User: Which surface of the target, a DUF3572 family protein from Pseudomonadota, does this antibody Fv cover?

Target sequence: MALLALSWLLGDGERAERLLSLTGMTVDDLRAGASSPRILAEFIRYLEGHEADLIAAADAIGASPAALVNARIQLERQT

Starting heavy and light variable domains: VH: EVKLLESGPGLVAPSESLSITCTISGFSLSKTDISWIRQPPGKGLEWLGVIKKNGKTYFNSLFKSRLSITRDNSKSQVFLEMDSLQTDDTAMYYCAKISFNKLLDYWGQGTSVTVSS VL: EIVMTQSPKFMSTSIGDRVNITCKATQNVLFQVTWYQQKPGQSPQALIFLAFFRVTGVPARFTGSGSGTDFTLTINNVKSEDLADYFCLQNKKDVYTFGSGTKLEIK

The predicted pose of the binder on its target:
């Protein structure tokens, strides 16, 4: 679920550039995110701070915003 | 099951127009962008254009003056029109679905178009 | 317009080998590159998206790397079913561009 939401955000060039600009993350940081519970959780926290994007990401992947928030909570337990 | 199927004329005379229909099933066309691609025999893939879910179109600049892409969501169909065909427009023509993460995830089987006098 | 220069055009390899296929973009496309495989007589199928994510069901021996302008598809431990044409595609904005393609032959 978290990885699908990341792929939605990164799939659009403008959204990807905005994420990098606002978070200061590098492309290498995003590449590492696919295997890091901590980075995936931070990515979902970014979406939680941008409610329109959280709703759009959830809709695009066939999930609810609540399900994404729950995924973030589970990822944070792993760290 | 997600499916796309191209239907076209097969044979077209030089200087005539091409019309190809892409019929889709297994997903909502109204929420989906559709791209057209062609492949001349023994050659690579050429991206032709896209129709977005909001109806906007974007085209490869090499073909822009000759192409039109339209959609009919009620029929689950997308249409490619190309004018002034020449023999080098002979190719396999594909429609493909664009996923939410911007890949061409499902392709039709293609329809062969031969431009010959 | 963003041009994708793909190399090599042809490659003949042996089962078990490692193959690298490269694409170079004329402009920074971040990581907005997708790799496609086309087996003889078939429609293309996606292998790698966002430069390095494997599509579900794609074997782990396929990996993607690169960012900005330089991108590589790597096939480790080549198998006979890998006989195909391979294409990169940039999809940074609304106009997409394919690389010219690489024909992979198995000796």
């Amino acid at each position: 679920m978290a990885l699908l939401a990341l792929s939605w955000l990164l799939g659009d060039g403008e959204r990807a550039e905005r994420l990098l600009s606002l978070t200061g993350m590098t492309v290498d940081d995003l590449r590492a995110g696919a295997s890091s519970p901590r980075i995936l959780a931070e990515f979902i926290r970014y979406l939680e701070g941008h409610e329109a994007d959280l709703i759009a990401a959830a809709d695009a992947i066939g999930a609810s915003p609540a399900a994404l928030v729950n995924a973030r909570i589970q990822l944070e337990r792993q760290t | 099951e997600v499916k796309l199927l191209e239907s076209g004329p097969g044979l077209v005379a030089p200087s005539e127009s091409l019309s190809i229909t892409c019929t889709i099933s297994g997903f909502s066309l109204s929420k989906t962008d559709i791209s057209w691609i062609r492949q001349p025999p023994g050659k690579g893939l050429e991206w032709l254009g896209v129709i977005k879910k909001n109806g906007k179109t974007y085209f490869n600049s090499l073909f822009k003056s000759r192409l039109s892409i339209t959609r009919d969501n009620s029929k689950s169909q997308v249409f490619l029109e190309m004018d002034s065909l020449q023999t080098d427009d002979t190719a396999m023509y594909y429609c493909a679905k664009i996923s939410f993460n911007k890949l061409l995830d499902y392709w039709g089987q293609g329809t062969s178009v031969t431009v010959s006098s | 317009e963003i041009v994708m220069t793909q190399s090599p055009k042809f490659m003949s390899t042996s089962i078990g080998d490692r193959v690298n296929i490269t694409c170079k973009a004329t402009q920074n496309v971040l990581f907005q590159v997708t790799w496609y495989q086309q087996k003889p007589g078939q429609s293309p199928q996606a292998l790698i998206f966002l430069a390095f994510f494997r599509v579900t069901g794609v074997p782990a021996r396929f990996t993607g790397s690169g960012s900005g302008t330089d991108f590589t598809l790597t096939i480790n431990n080549v198998k006979s079913e890998d006989l195909a044409d391979y294409f990169c595609l940039q999809n940074k904005k609304d106009v997409y561009t394919f690389g010219s393609g690489t024909k992979l032959e198995i000796k």

Model: It covers a mostly helical face near the N-terminus. The heavy chain's CDR-H3 lies against Leu4, Ser7, Trp8, Gly11 and Ile61, while light-chain loops cover Leu10, Glu17, Val27 and their neighbours. Binder residues carry H: or L: and are numbered sequentially along each chain; unprefixed residues are the target's. All structures and binding effects here are computed predictions, not measurements. The baseline is the best design so far.

User: The first trial is L:Leu30Val, in CDR-L1, where the leucine rests against Glu17. True or false: it binds about as well as the baseline?

Model: False; predicted binding is worse. No reliable complex emerges, so the cause is uncertain, though valine has less reach than leucine.

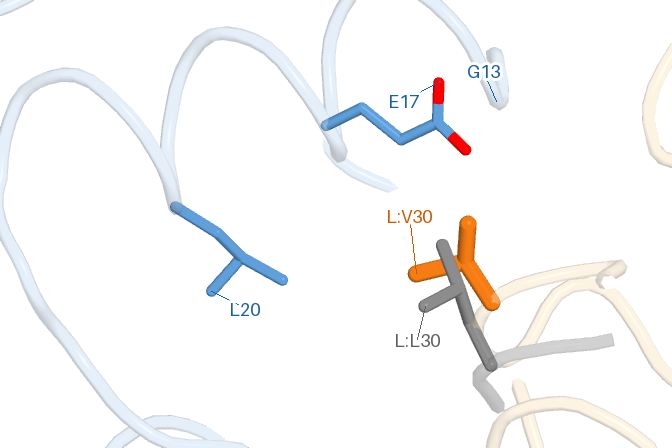
L:Leu30Val near Gly13, Glu17 and Leu20, with the old side chain gray, the new one orange and target residues blue. Only one of the repeated predictions is pictured each time, with dashes for its possible hydrogen bonds; a bond that most other predictions lack is treated as absent in the text.

User: In CDR-L2, L:Phe53 touches Ala34. Which direction does binding move with L:Phe53Ile?

Model: Downward, in the prediction. The binder's placement becomes uncertain. A flat ring may cover this nonpolar surface better than a branched chain.

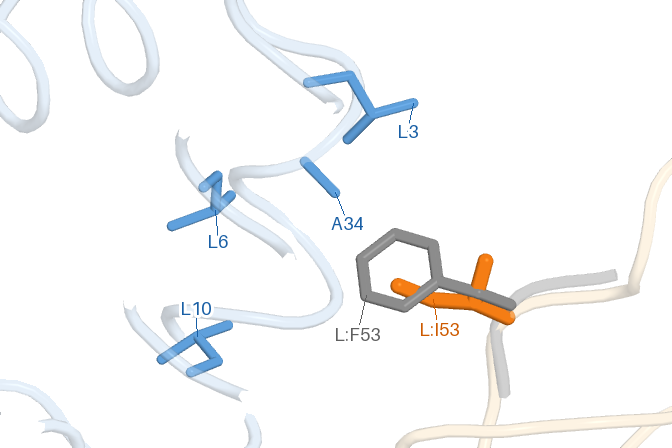
L:Phe53Ile with Leu3, Leu6, Leu10 and Ala34.

User: Should L:Leu30Phe, replacing that leucine beside Glu17, be considered a gain-of-binding variant?

Model: No, it is predicted to lose binding, with no dependable arrangement to inspect. A rigid ring may fit poorly beside the glutamate.

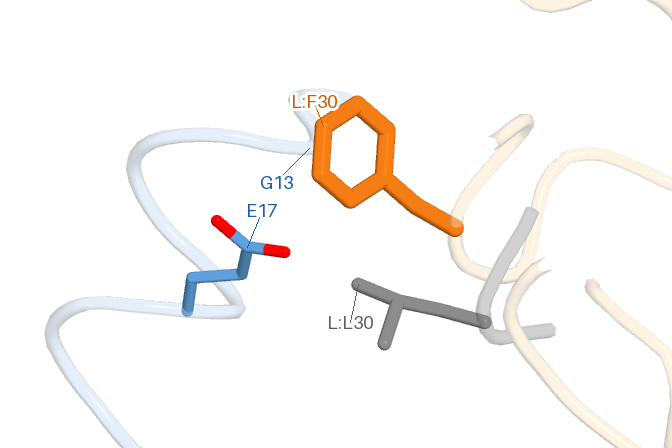
L:Leu30Phe with Gly13 and Glu17.

User: H:Asn101, in CDR-H3, lies against Ser7. Say whether H:Asn101Met hurts or helps.

Model: It hurts predicted binding, and the docking is unresolved. Methionine lacks the polar amide, which plausibly suits the serine's hydroxyl.

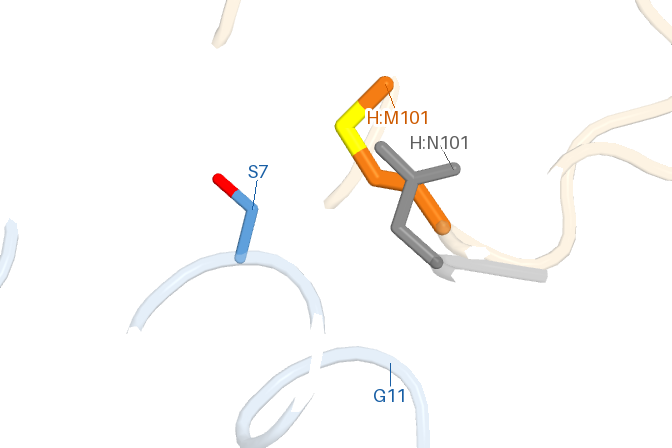
H:Asn101Met with Ser7 and Gly11.

User: H:Asn101Gln changes the same Ser7 contact. My claim is that it and the baseline bind about equally. True or false?

Model: False; it is predicted to bind better and becomes the baseline. Glutamine still touches Ser7, and framework residue L:Ser67 now meets Val27. Keeping the amide on a longer side chain may let the Fv sit more comfortably.

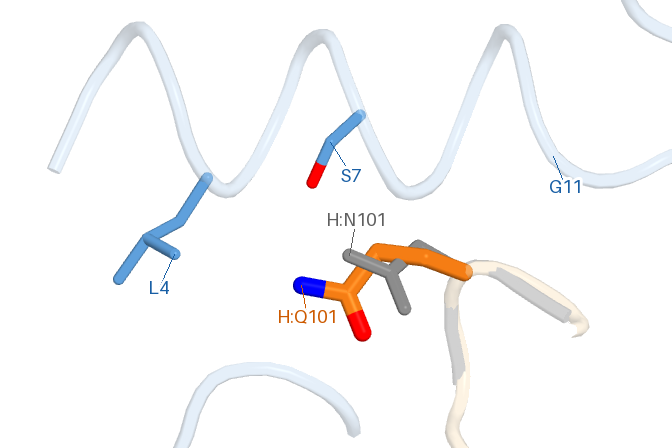
H:Asn101Gln with Leu4, Ser7 and Gly11.

User: H:Phe100 now contacts Trp8, Ala60 and Ile61, and L:Leu50 in CDR-L2 contacts Ser7 and Leu10. Which way does binding go with H:Phe100Tyr + L:Leu50His?

Model: Sharply downward, as modelled, with no trustworthy complex. Both substitutions bring polar groups to largely nonpolar contacts, and either could be responsible.

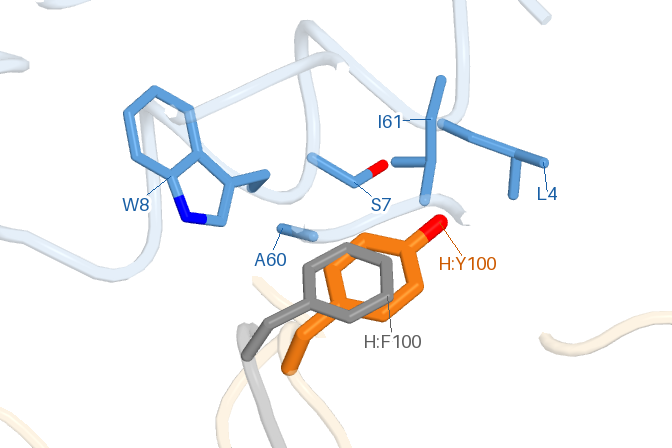
H:Phe100Tyr with Leu4, Ser7, Trp8, Ala60 and Ile61.

User: L:Phe31, in CDR-L1, sits among Leu10, Ala16, Val27 and Leu30, and L:Leu50 meets Ser7 and Leu10. Does L:Phe31Met + L:Leu50Tyr gain binding?

Model: No, it is predicted to lose a great deal, and its position is unclear. Tyrosine may crowd Leu10, but the methionine's share cannot be separated.

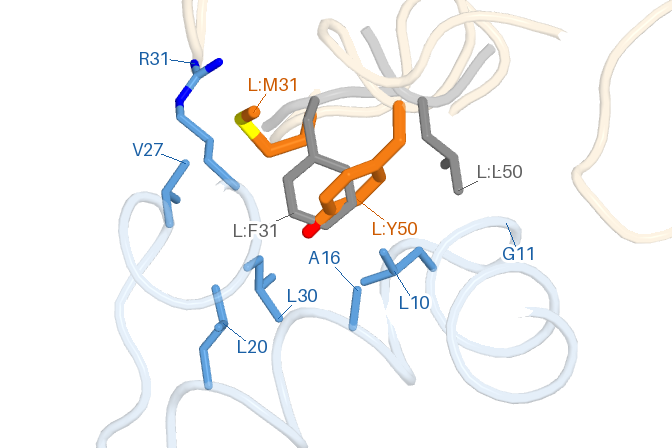
L:Phe31Met + L:Leu50Tyr with Leu10, Ala16, Val27 and Leu30.

User: H:Gln101 touches Ser7, while L:Lys93 in CDR-L3 has no lasting target contact. Does H:Gln101Gly + L:Lys93Gly hurt or help?

Model: It hurts badly in the prediction, leaving no convincing fit. The amide beside Ser7 is gone, and the glycines may also loosen both loops.

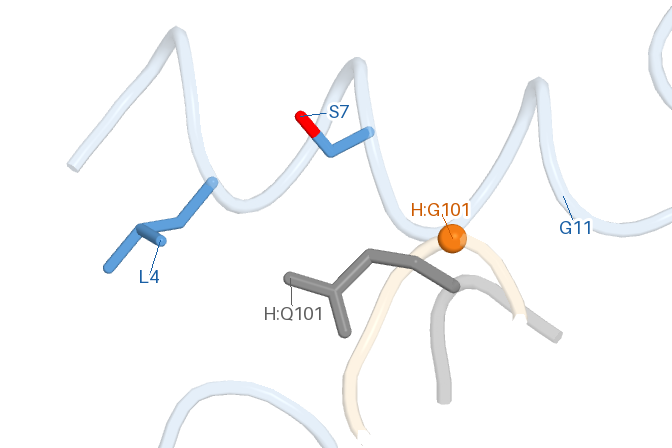
H:Gln101Gly with Leu4, Ser7 and Gly11.

User: L:Phe31Tyr adds a hydroxyl to the ring among Leu10, Ala16, Val27 and Leu30. True or false: binding stays about equal?

Model: False; computed binding is far worse, and the docking becomes unreliable. This patch probably offers the hydroxyl neither room nor a hydrogen-bond partner.

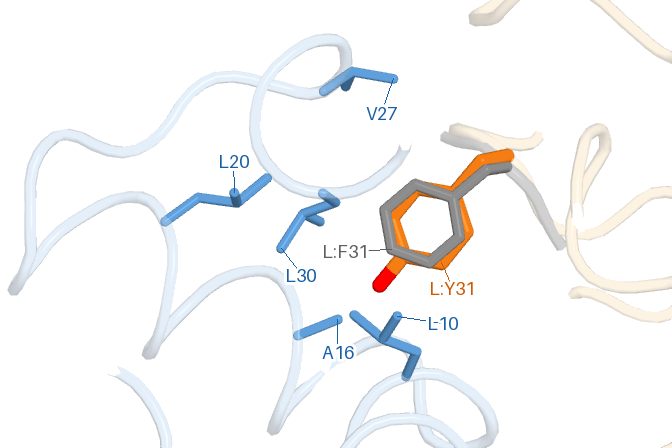
L:Phe31Tyr with Leu10, Ala16, Leu20, Val27 and Leu30.

User: Framework residue L:Phe49 grazes Ser7, and L:Leu50 touches Ser7 and Leu10. Where does L:Phe49Asn + L:Leu50Thr take binding?

Model: Far downward, by prediction, with no well-defined complex. Making both neighbours smaller and polar may strip away nonpolar cover around Leu10.

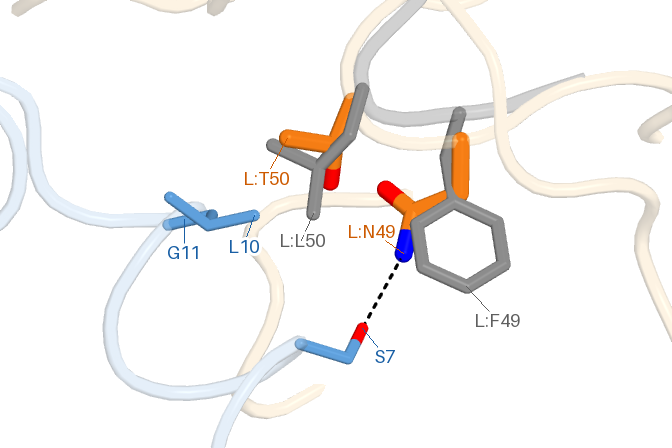
L:Phe49Asn + L:Leu50Thr with Ser7, Leu10 and Gly11.

User: Is L:Phe49Trp, enlarging the ring that skims Ser7, a gain-of-binding variant?

Model: No, predicted binding is neutral, so the baseline stays. Tryptophan leans on Ser7, but L:Leu50 loses that contact. L:Gln32 meets Gly13, and H:Lys102 reaches Asp12 while nearing the like-charged Arg15. These gains and costs may cancel.

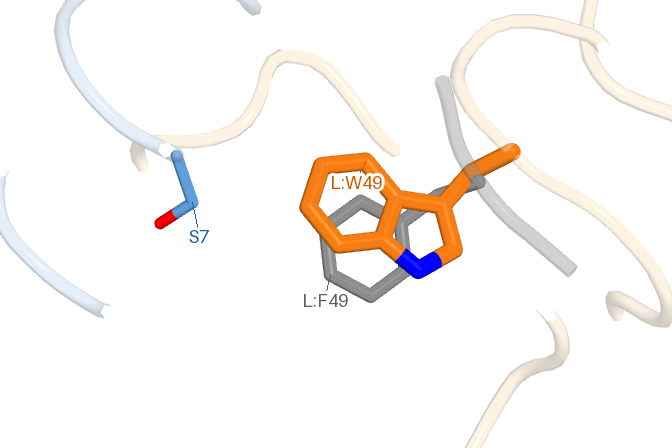
L:Phe49Trp with Ser7.

User: In the baseline, L:Leu30 touches Ala16, Glu17 and Leu20, and L:Leu50 touches Ser7 and Leu10. Say whether L:Leu30Val + L:Leu50Val hurts or helps.

Model: It helps predicted binding, and both are carried forward. L:Val30 keeps only Glu17 and L:Val50 only Leu10, but H:Gln101 now hydrogen-bonds to Ser7, H:Lys102 meets Asp12 and L:Gln32 meets Gly13. Shorter side chains may let the loops settle closer. L:Leu30Val alone fared worse in the starting design, so its effect may depend on its companions.

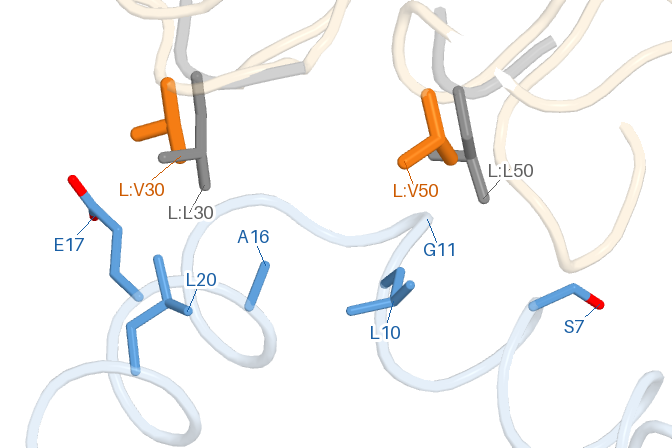
L:Leu30Val + L:Leu50Val with Ser7, Leu10, Ala16, Glu17 and Leu20.

User: L:Lys92, in CDR-L3, forms a salt bridge with Glu17. True or false: L:Lys92Asn and the baseline bind about equally?

Model: True, as predicted, and the lysine stays. Asparagine only brushes Gly13, and H:Lys102 leaves Asp12. However, L:Val30 gains Gly13, L:Phe31 gains Leu20 and L:Gln32 gains Gly11, which may offset the lost bridge.

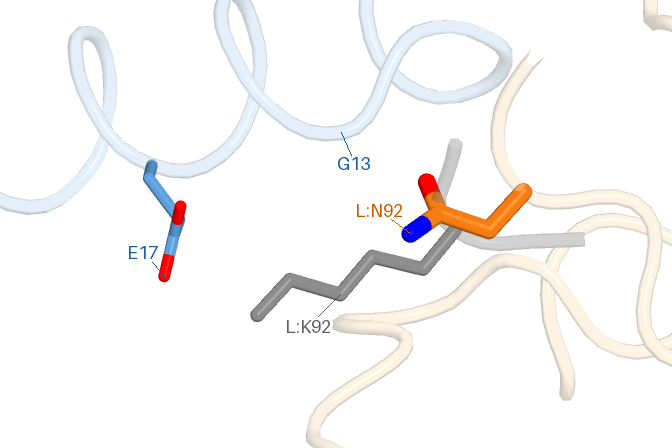
L:Lys92Asn with Gly13 and Glu17.

User: H:Phe100 currently contacts Leu4, Trp8, Ala60 and Ile61, and L:Phe31 contacts Leu10, Ala16 and Leu30. Which direction does binding move with H:Phe100Met + L:Phe31Val?

Model: Upward in the prediction, making this the baseline. Methionine keeps Leu4 and Trp8, and valine touches Val27. L:Phe53 gains Leu3 and Ser7, while H:Lys102 loses Asp12. Less bulky, still nonpolar side chains may let the binder reseat along the first helix, though neither can be credited alone.

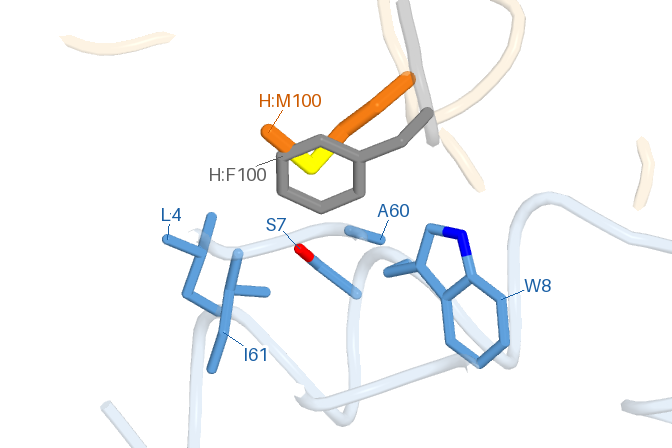
H:Phe100Met with Leu4, Ser7, Trp8, Ala60 and Ile61.

User: L:Val30 rests on Glu17. Should L:Val30Phe count as gaining binding?

Model: No, it loses predicted binding. The ring reaches Ala16 and Leu20 as well as Glu17, so the added contact does not explain the result. Phenylalanine also fared worse here earlier, suggesting an awkward shape.

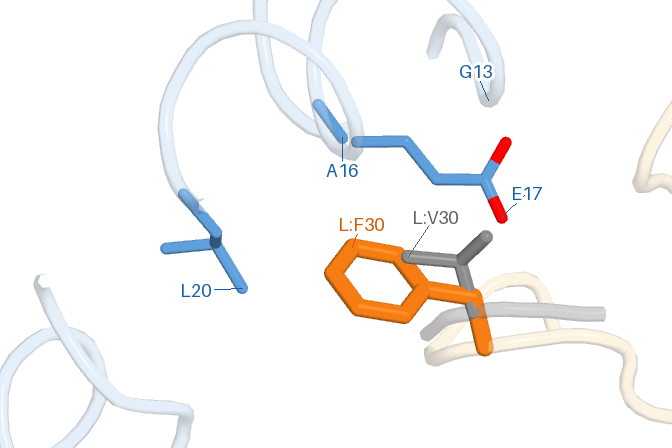
L:Val30Phe with Gly13, Ala16, Glu17 and Leu20.

User: In CDR-L2, L:Val50 touches Leu10, and L:Phe52 spans Val27, Leu30 and Arg31. Does L:Val50Ala + L:Phe52Leu hurt or help?

Model: It hurts severely, as computed, and no credible binding mode remains. Shrinking both probably leaves too little side chain against these nonpolar residues.

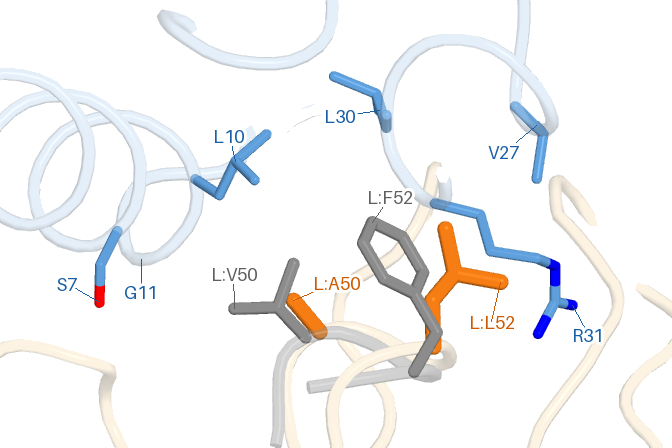
L:Val50Ala + L:Phe52Leu with Leu10, Val27, Leu30 and Arg31.

User: H:Leu103, in CDR-H3, makes no consistent target contact. True or false: H:Leu103Phe binds about like the baseline?

Model: False; it is predicted to bind better and is kept. Phenylalanine also stays off the target, yet H:Lys102 regains Asp12, L:Gln32 hydrogen-bonds to the Gly11 backbone, and L:Phe53 reaches Leu6. The effect is presumably indirect, perhaps through firmer support of the loops.

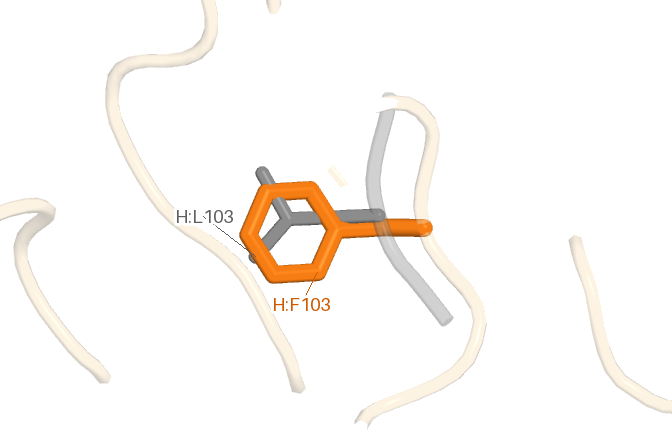
H:Leu103Phe, with no target residue close enough to be drawn.

User: L:Phe52 still covers Val27, Leu30 and Arg31. Which way does L:Phe52Pro move binding?

Model: Downward, according to the prediction. Proline retains only Arg31. L:Val31 gains Leu10, but the H:Lys102 contact with Asp12 and the L:Gln32 bond to Gly11 disappear. The ring likely supplies coverage that proline cannot.

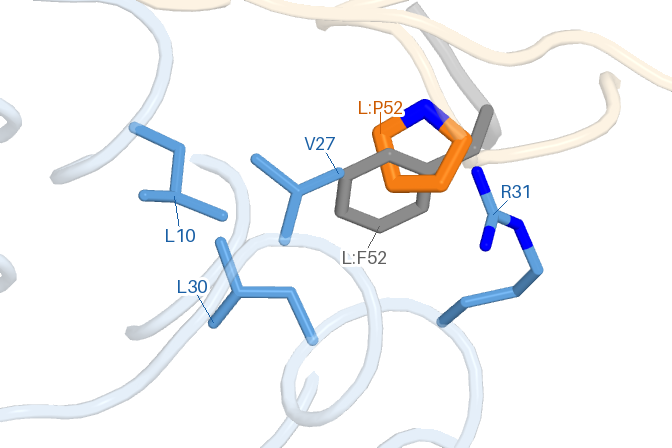
L:Phe52Pro with Leu10, Val27, Leu30 and Arg31.

User: Which design is best overall?

Model: The one carrying H:Phe100Met + H:Asn101Gln + H:Leu103Phe + L:Leu30Val + L:Phe31Val + L:Leu50Val. It is predicted to bind far better than the start, with moderate confidence in the modelled interface.

Its sequences: VH: EVKLLESGPGLVAPSESLSITCTISGFSLSKTDISWIRQPPGKGLEWLGVIKKNGKTYFNSLFKSRLSITRDNSKSQVFLEMDSLQTDDTAMYYCAKISMQKFLDYWGQGTSVTVSS VL: EIVMTQSPKFMSTSIGDRVNITCKATQNVVVQVTWYQQKPGQSPQALIFVAFFRVTGVPARFTGSGSGTDFTLTINNVKSEDLADYFCLQNKKDVYTFGSGTKLEIK

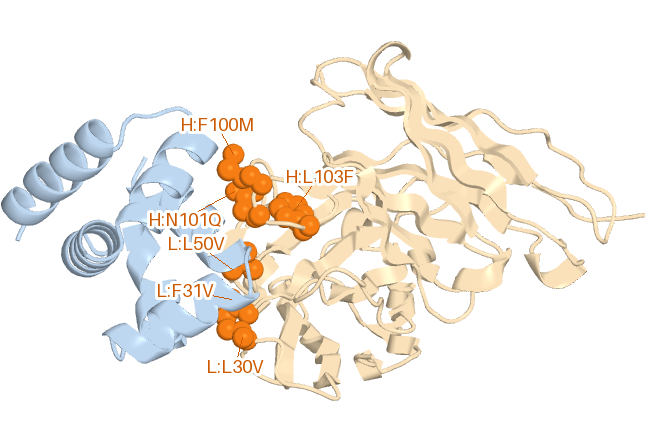
The whole final complex, with the target pale blue, the binder pale orange and side chains that differ from the start as orange spheres.

User: What does this target want from a binder?

Model: The predictions favor nonpolar cover around a few polar contacts. Aromatic rings suit L:Phe52, over Val27, Leu30 and Arg31, and L:Phe53, over Leu3, Leu6, Ser7 and Leu10. More modest nonpolar side chains serve elsewhere: H:Met100 on Trp8, L:Val30 on Glu17, L:Val31 on Val27 and L:Val50 on Leu10, although these succeeded only in pairs.

The favored polar contacts are the H:Gln101 amide with Ser7, L:Gln32 with the backbone of Leu10 and Gly11, and a salt bridge from H:Lys102 to Asp12; the latter two positions were never varied. H:Phe103 appears to help from behind the interface, while the L:Lys92 bridge to Glu17 looks dispensable.

The predictions argue against phenylalanine at L:30, tyrosine at L:31, losing the amide at H:101 and giving up the rings at L:52 or L:53. Polar residues or alanine at L:50 also look unfavorable, though each was tried only alongside another substitution.